# Nanobody Loops Against a TfoX/Sxy Family Protein

The target is a TfoX/Sxy family protein from Xanthomonadales, possibly one domain of a longer chain. The binder is a nanobody, numbered sequentially along the chain shown.

Target sequence: MTQGRASKTNLASEYVAYIADQLSAHREVQVKRFFGGVALLANNIQFAIIMKDTLYFCVHPDNRQHYLDRGMGPFTYQTAKGTVSVQRYYEVPADILEDSEILASWMDIAMVDARQ

Starting nanobody: QVQLVESGGGSVQAGGSLRLSCAASGQIFSRYAIGWFRQAPGKEREGVAALIASVGRTYYADSVKGRFTVSLDNAKNTVYLQMNSLKPEDTALYYCAAFRFDVEAPIPDFSDAYWGQGTQVTVSA

Here is the predicted structure of the unmutated complex.
Amino acid sequence: MTQGRASKTNLASEYVAYIADQLSAHREVQVKRFFGGVALLANNIQFAIIMKDTLYFCVHPDNRQHYLDRGMGPFTYQTAKGTVSVQRYYEVPADILEDSEILASWMDIAMVDARQ
Amino acid sequence: QVQLVESGGGSVQAGGSLRLSCAASGQIFSRYAIGWFRQAPGKEREGVAALIASVGRTYYADSVKGRFTVSLDNAKNTVYLQMNSLKPEDTALYYCAAFRFDVEAPIPDFSDAYWGQGTQVTVSA
């Protein structure tokens, strides 16, 4: 387990700041911290979460295939009864974060999807 | 529309106890989680405790586990935060919030969340 960078609150602060900065080039982003994670909002719409150093966008079922085609899956977590998949949030591919035009497009779609 | 009114804040010496109340208007517990958040001067607002009444689940920040308890009085439409063994670092403005959640995936959705006005808790050494 990567502890020094990821296991404590420090990593969440630096990674969250980086992601918020990348997205803020397109729209103003508000950050709300909750238990074990972070919610990202624009125009009072929660379009994303950050969990364990990983960005997830809100995805309507009609748009899931775009994520699946890139090998991305939903946020998952473990319970005593097994793994739970959170179908509302899919991992954003790392190469998308490096392309500001594509990132902006995916963010806008996520904001539309979050309202549905 | 949901309105939330906090009460019960005050001053107490370290080791003491306080009980905060969050009285809600409207029918909220089937669709909303109720959470307690706090903000100390110069710090970001942080989650302290939350209740998802529809499934009977509670959540606590590590810093308050074993000392704070969230509970619900359905008849009074009120959520309580019992704070025991208080420390000076618990000093903050405490807010309750109502926010949506998916009962199968307890990830909060703060879109259009409802917030109370805040109640001050001050813990002296």
């Amino acid at each position: 387990m990567t502890q020094g960078r990821a296991s404590k609150t420090n990593l969440a602060s630096e990674y969250v700041a980086y992601i918020a900065d990348q997205l803020s080039a397109h729209r103003e982003v508000q950050v709300k911290r909750f238990f074990g994670g972070v919610a990202l909002l624009a125009n009072n719409i929660q379009f994303a979460i950050i969990m364990k150093d990983t960005l997830y966008f809100c995805v309507h079922p009609d748009n899931r295939q775009h994520y699946l085609d890139r090998g991305m899956g939903p946020f998952t977590y473990q319970t005593a009864k097994g793994t739970v998949s959170v179908q509302r949030y899919y991992e954003v591919p790392a190469d998308i974060l490096e392309d500001s035009e594509i990132l902006a497009s995916w963010m806008d779609i996520a904001m539309v999807d979050a309202r549905q | 529309q949901v309105q939330l009114v906090e009460s019960g804040g005050g001053s107490v010496q370290a080791g003491g106890s306080l009980r905060l109340s969050c009285a809600a208007s409207g029918q909220i517990f089937s669709r909303y989680a109720i959470g307690w958040f706090r903000q100390a001067p110069g710090k970001e607002r942080e989650g302290v405790a939350a209740l998802i009444a529809s499934v009977g689940r509670t959540y606590y920040a590590d810093s308050v586990k074993g000392r704070f308890t969230v509970s619900l009085d359905n008849a009074k439409n009120t959520v309580y935060l019992q704070m025991n063994s208080l420390k000076p670092e618990d000093t903050a403005l405490y807010y309750c919030a109502a926010f949506r959640f998916d009962v199968e995936a307890p990830i909060p959705d703060f879109s259009d969340a409802y917030w109370g006005q805040g109640t001050q808790v001050t813990v002296s050494a």

## The site

The nanobody was modelled against target strands carrying Val31 to Phe34, Ala39, Leu41, Ile45, Gln46, Tyr77, Val84 to Val86 and Tyr89, with Asn44, Phe35 and Phe75 in nearby loops. The surface mixes greasy and aromatic side chains with exposed strand backbone that can hydrogen bond.

Most of the starting contacts came from the binder's CDR3. Its Ile107 lay against the target's Ile49, Phe75 and Val86, while its Phe110 covered Lys32, Phe34, Ala39 and Leu41. CDR2 added Ala50 and Tyr59, both against the target's Phe35.

Every structure and every outcome below was computed by a structure prediction model; no assay measured binding. Each mutant was compared with the template, the best design so far, which at first was the starting nanobody.

## The Phe75 and Val86 patch

The first mutant, A50I/I107Y, combined an edit in CDR2 with one in CDR3. It was predicted to be neutral, and the template stayed as it was. Ile50 still touched the target's Phe35, as Ala50 had. Tyr107 kept Val86 but gave up Ile49 and Phe75, while the binder's Pro106 gained a backbone hydrogen bond to Tyr77 and Ser111 gained packing on Ile45. These gains may have offset the contacts lost at 107.

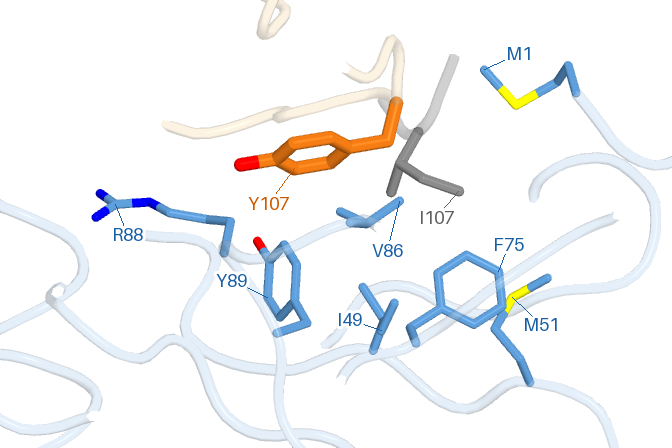
The I107Y edit, with the old side chain in gray, the new one in orange and target residues, including Ile49, Phe75 and Val86, in blue. Here and below, any dashes link polar atoms that lie close in one sampled model; the discussion ignores those that don't recur across predictions.

## The two ends of CDR3

E104I/D112N changed an acidic residue near each end of CDR3. The mutant was predicted to be deleterious, and neither edit was kept. At 104 the hydrogen bond to the target's Tyr77 came from the binder's backbone, and it survived the change to Ile. Asp112 had hydrogen bonded to the target's Asn44, but Asn112 made no lasting contact. Losing the negative charge at 112 may have mattered, though the two edits were not separated.

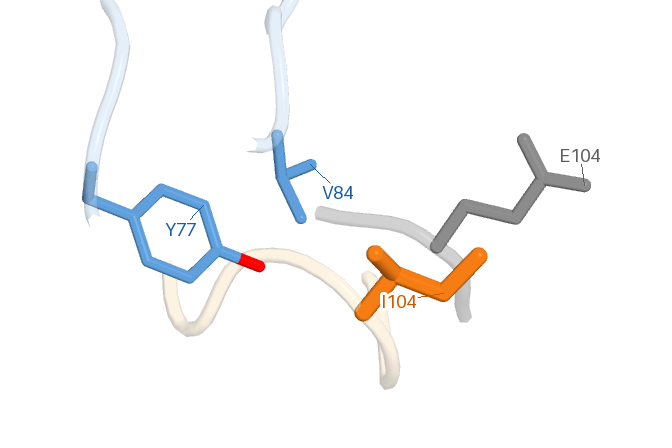
The E104I edit beside the target's Tyr77 and Val84.

F110V/D112E followed, and was predicted to destabilize the complex strongly. The template was unchanged. In it, Phe110 covered Lys32, Phe34, Ala39 and Leu41 and hydrogen bonded to Gln46 through its backbone. With the edits, the model could not place either residue reliably, so no new contacts can be read. Val is much shorter than Phe and may have filled the greasy surface poorly; the share due to Glu112 is unknown.

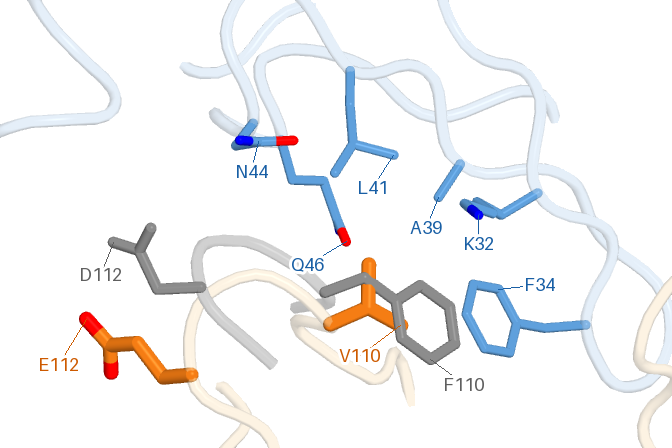
The F110V and D112E edits near the target's Lys32, Phe34, Leu41, Asn44 and Gln46.

The same two positions were edited in F110M/D112H. This mutant, too, was predicted to be strongly deleterious, and it was set aside. Again neither new residue had a dependable position. Met is greasy but flexible, so holding it in place may have cost more than holding a rigid ring. His112 also removed the negative charge of Asp, and the pair leaves the two effects mixed.

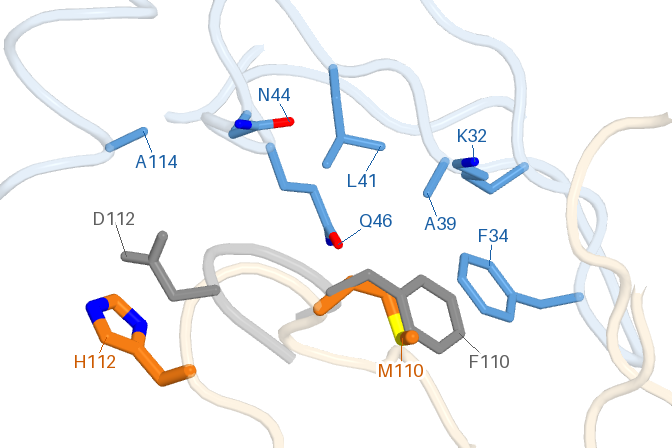
The F110M and D112H edits near the target's Lys32, Phe34, Leu41, Asn44 and Gln46.

In A105T/F110L, both edits fell within CDR3. The mutant was predicted to stabilize the complex, and both edits were carried forward. Thr105 stayed against the target's Val86, as Ala105 had been. Leu110 kept Lys32 and the backbone hydrogen bond to Gln46 but lost Phe34, Ala39 and Leu41. Elsewhere, the binder's Glu44 packed on Val31, Arg45 formed a backbone-to-backbone hydrogen bond with Arg33, and Ser111 reached Ile45. The smaller Leu may have let these neighbors settle closer, but the pair does not show which edit helped.

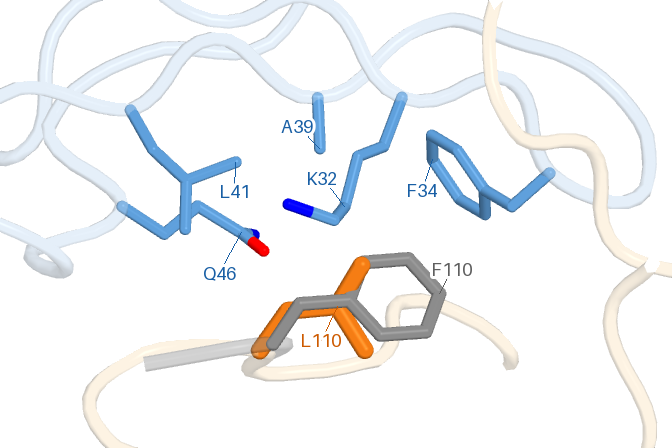
The F110L edit near the target's Lys32, Phe34, Ala39, Leu41 and Gln46.

## The Phe34 and Phe35 surface

Y59F/P108N paired a CDR2 edit with one in CDR3. It was predicted to destabilize the complex strongly, so the template did not change. Tyr59 had rested on the target's Phe35; Pro108 had packed on Phe34 and hydrogen bonded to Gln46 through its backbone. Neither replacement could be placed with confidence. Phe59 kept an aromatic ring, whereas Asn108 set a polar side chain where a greasy one had faced Phe34. That mismatch is a plausible cause, but not an isolated one.

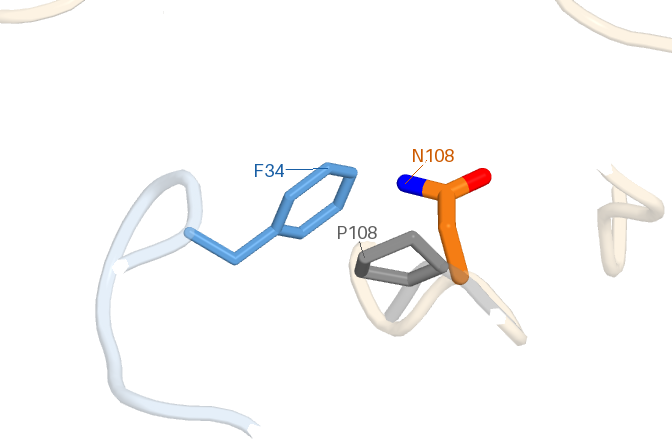
The P108N edit beside the target's Phe34.

The next mutant was Y59R/I107V. It was predicted to be neutral, and the template stood. Arg59 still lay over the target's Phe35. Val107 held on to Ile49 and Phe75 and exchanged Phe34 for Tyr89, while the binder's own Phe37 and Phe99 moved onto Phe34. Val is only slightly smaller than Ile and just as greasy, which may be why the patch tolerated it. Opposing effects from the two edits could also have canceled.

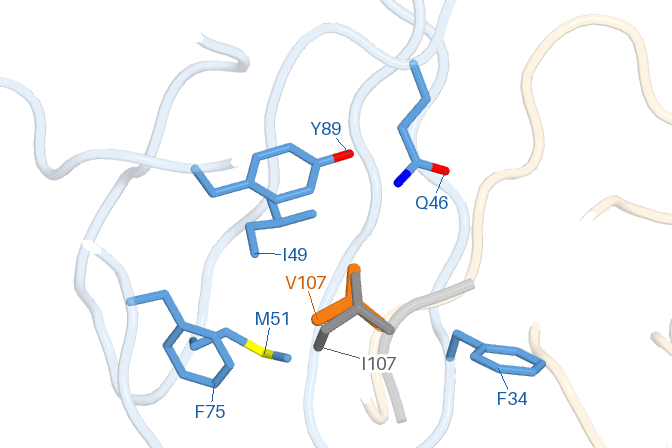
The I107V edit near the target's Phe34, Ile49, Phe75 and Tyr89.

## The Ile45 and Gln46 strand

S111G was a single edit near the end of CDR3. Its predicted effect was strongly deleterious, and Ser111 was retained. The Ser side chain had hydrogen bonded to the backbone of the target's Gln46 and packed on Ile45. Gly111 made only marginal contact with Leu41, Asn44 and Gln46, and a new contact between the binder's Thr105 and Tyr77 did not make up the difference. Gly has no side chain to make that hydrogen bond, which probably explains much of the loss.

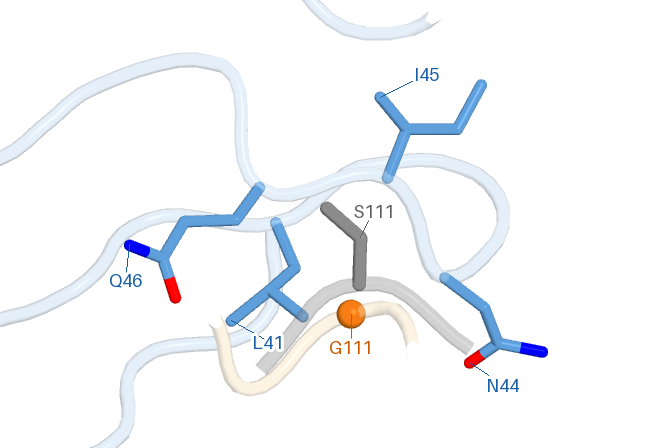
The S111G edit near the target's Leu41, Asn44, Ile45 and Gln46.

## CDR1 and the tip of CDR2

F29P/S54R made one edit in CDR1 and one in CDR2. The mutant was predicted to be beneficial, and both edits joined the template. Neither position had a lasting target contact before or after, so the contacts do not explain the gain. Any effect was presumably indirect, and its source cannot be assigned to either edit.

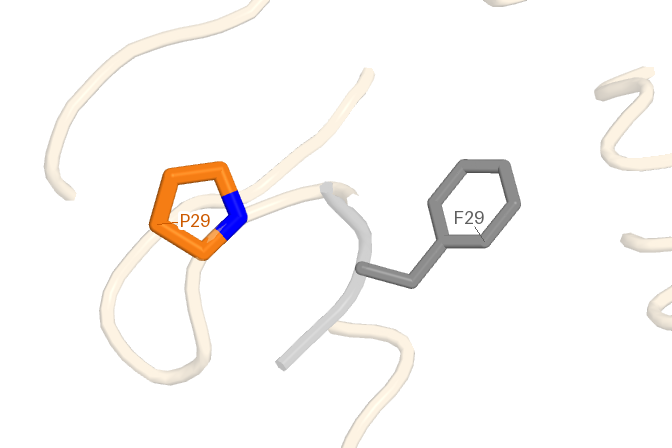
The F29P edit in CDR1, with the old binder laid onto the new pose and no target residue close enough to be drawn.

## The middle of CDR3

A50V/I107F returned to the positions of the first mutant. This time the pair was predicted to be strongly deleterious, and it was dropped. Val50 still touched the target's Phe35, and the binder's Ala61 joined it there. Phe107 kept Ile49 and Phe75, lost Val86 and gained Phe34 and Tyr89. The contacts do not account for the result. Nor does bulk alone, since Ile50 with Tyr107 had been neutral in the starting nanobody.

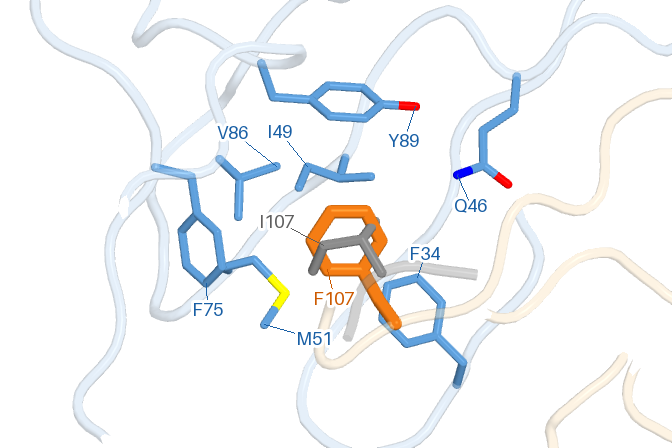
The I107F edit near the target's Phe34, Ile49, Phe75, Val86 and Tyr89.

D109E/L110M changed two neighbors in CDR3. It was predicted to destabilize the complex strongly, and the template kept Asp109 and Leu110. Asp109 had only grazed the target's Gln46 and Arg88, while Glu109 gained a hydrogen bond to Tyr89. Met110 kept the backbone hydrogen bond to Gln46 but lost Lys32. Ser111 also lost its packing on Ile45, and Asp112 its backbone-to-backbone hydrogen bond with Asn44. The greater flexibility of Met may have loosened this stretch, although Glu109 could have contributed.

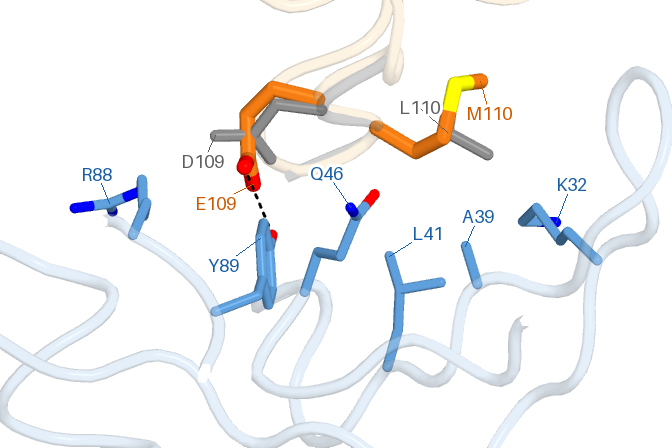
The L110M and D109E edits near the target's Lys32, Leu41, Gln46 and Tyr89.

P106N was tested alone. The edit was predicted to stabilize the complex and was carried forward. Pro106 had packed on the target's Tyr77; Asn106 hydrogen bonded to it instead. Next door, Thr105 gained a backbone hydrogen bond to Tyr77 and packing on Val84, while Ile107 let go of Ile49. Asn has a polar side chain that can hydrogen bond and Pro does not, which likely suited the hydroxyl-bearing Tyr77.

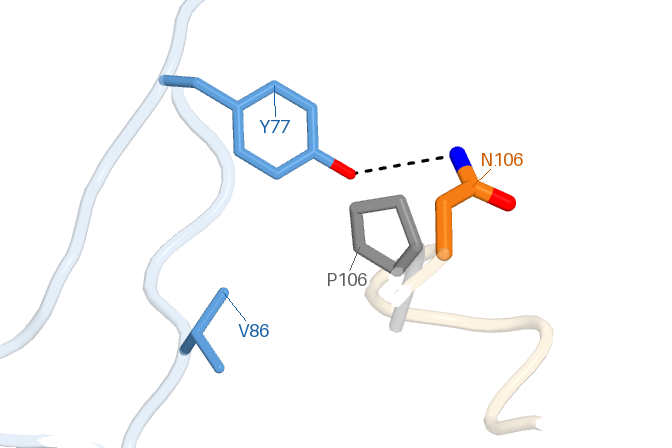
The P106N edit beside the target's Tyr77 and Val86.

## The strand edge facing Ser111

A50T/S111F joined a CDR2 edit to one at the end of CDR3. The mutant was predicted to be strongly deleterious, leaving the template as it was. Neither Thr50 nor Phe111 had a trustworthy position, so the contacts of Ala50 with Phe35 and of Ser111 with Ile45 and Gln46 had no clear replacement. Phe cannot supply the side-chain hydrogen bond that Ser made, a likely part of the problem, though Thr50 may have added to it.

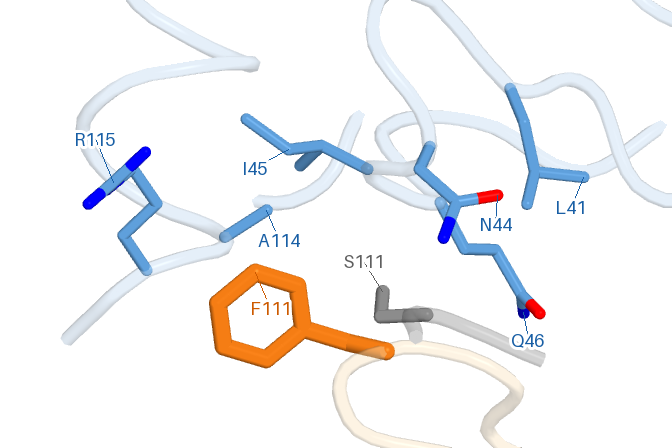
The S111F edit near the target's Leu41, Asn44, Ile45 and Gln46.

D109W/S111G placed a large residue and a tiny one two positions apart. Together they were predicted to destabilize the complex strongly, and neither was kept. Trp109 packed on the target's Gln46 and Ala114, where Asp109 had made little contact. Gly111 again lost the hydrogen bond to the Gln46 backbone and the packing on Ile45. Asn106 lost its hydrogen bond to Tyr77, and Asp112 its backbone bond with Asn44. Since S111G alone had been predicted to do similar harm, the missing Ser side chain probably weighed heavily; the effect of Trp109 remains open.

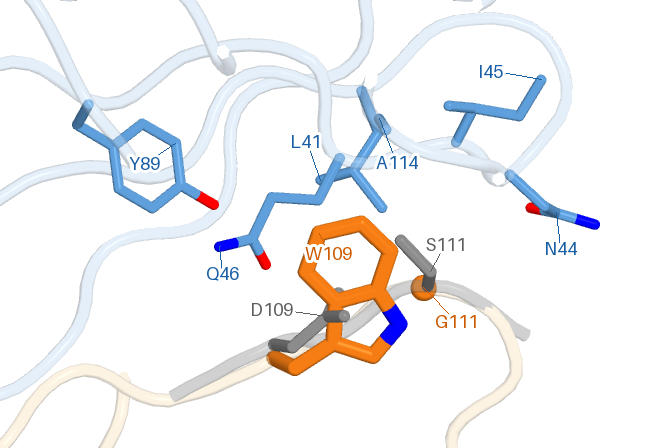
The S111G and D109W edits near the target's Leu41, Asn44, Ile45, Gln46 and Ala114.

S111N was another single edit. It was predicted to be strongly deleterious, and Ser111 stayed. Asn111 could not be placed reliably, so the fate of the contacts with Ile45 and Gln46 is uncertain. Asn can hydrogen bond, but it is larger than Ser, which suggests that size matters here as well as polarity.

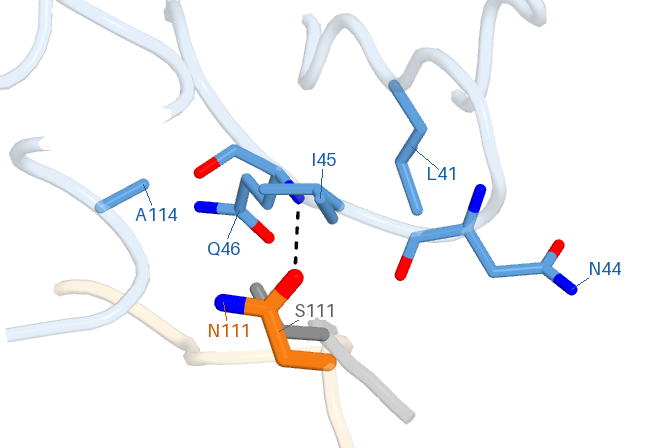
The S111N edit near the target's Leu41, Asn44, Ile45 and Gln46.

## The assembled interface

The best design was the template reached with P106N. It carried F29P, S54R, A105T, P106N and F110L, and was predicted to bind far better than the starting nanobody.

Final nanobody: QVQLVESGGGSVQAGGSLRLSCAASGQIPSRYAIGWFRQAPGKEREGVAALIARVGRTYYADSVKGRFTVSLDNAKNTVYLQMNSLKPEDTALYYCAAFRFDVETNIPDLSDAYWGQGTQVTVSA

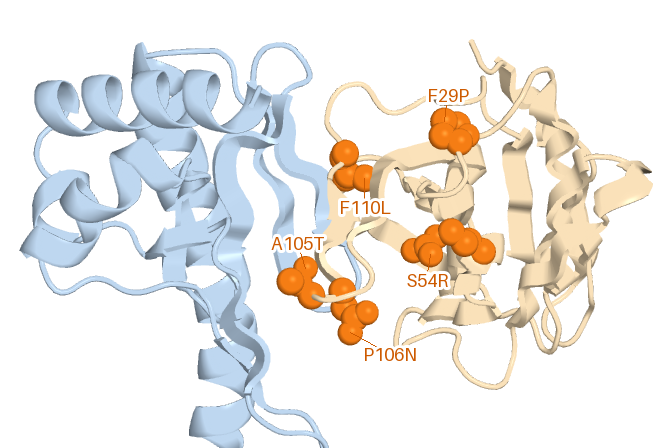
The whole final complex, with the target in pale blue, the binder in pale orange and the side chains that differ from the start as orange spheres.

Its modelled interface was confident. Besides the CDR contacts, the binder's framework took part: Glu44 packed on Val31 and formed a salt bridge with Arg33, Arg45 and Gly47 made backbone-to-backbone hydrogen bonds with Arg33, and Trp115 packed on Lys32.

## What this target wants from a binder

The clearest preference is at binder position 111. The predictions favor Ser, small and polar, against Ile45 and the Gln46 backbone. Gly and Asn each failed alone, and Phe failed in a pair, so both a missing side chain and a larger one are best avoided.

Position 106 favors a polar side chain that can hydrogen bond to Tyr77; Asn improved on Pro as a single edit. Beside it, Thr105 fits well against Val84 and Val86, but it was tried only together with F110L.

At 110 the predictions favor Leu, with its backbone bonded to Gln46. Met failed twice and Val once, always alongside another edit, so caution about them is reasonable rather than proven. Asp is the safer choice at 109 and 112, as every pair that replaced either one was predicted to do worse.

Position 107 needs a greasy side chain toward Phe75 and its neighbors. Ile is favored, Val and Tyr were tolerated in pairs, and Phe appeared only in a failing one. Pro108 suits Phe34, and polar Asn there is a doubtful swap. Against Phe35, Ala50 and Tyr59 remain the favored choices, although Ile50 and Arg59 were each tolerated in a pair.

Finally, F29P/S54R shows that edits away from the contacts can be predicted to help, even when the contacts cannot say why.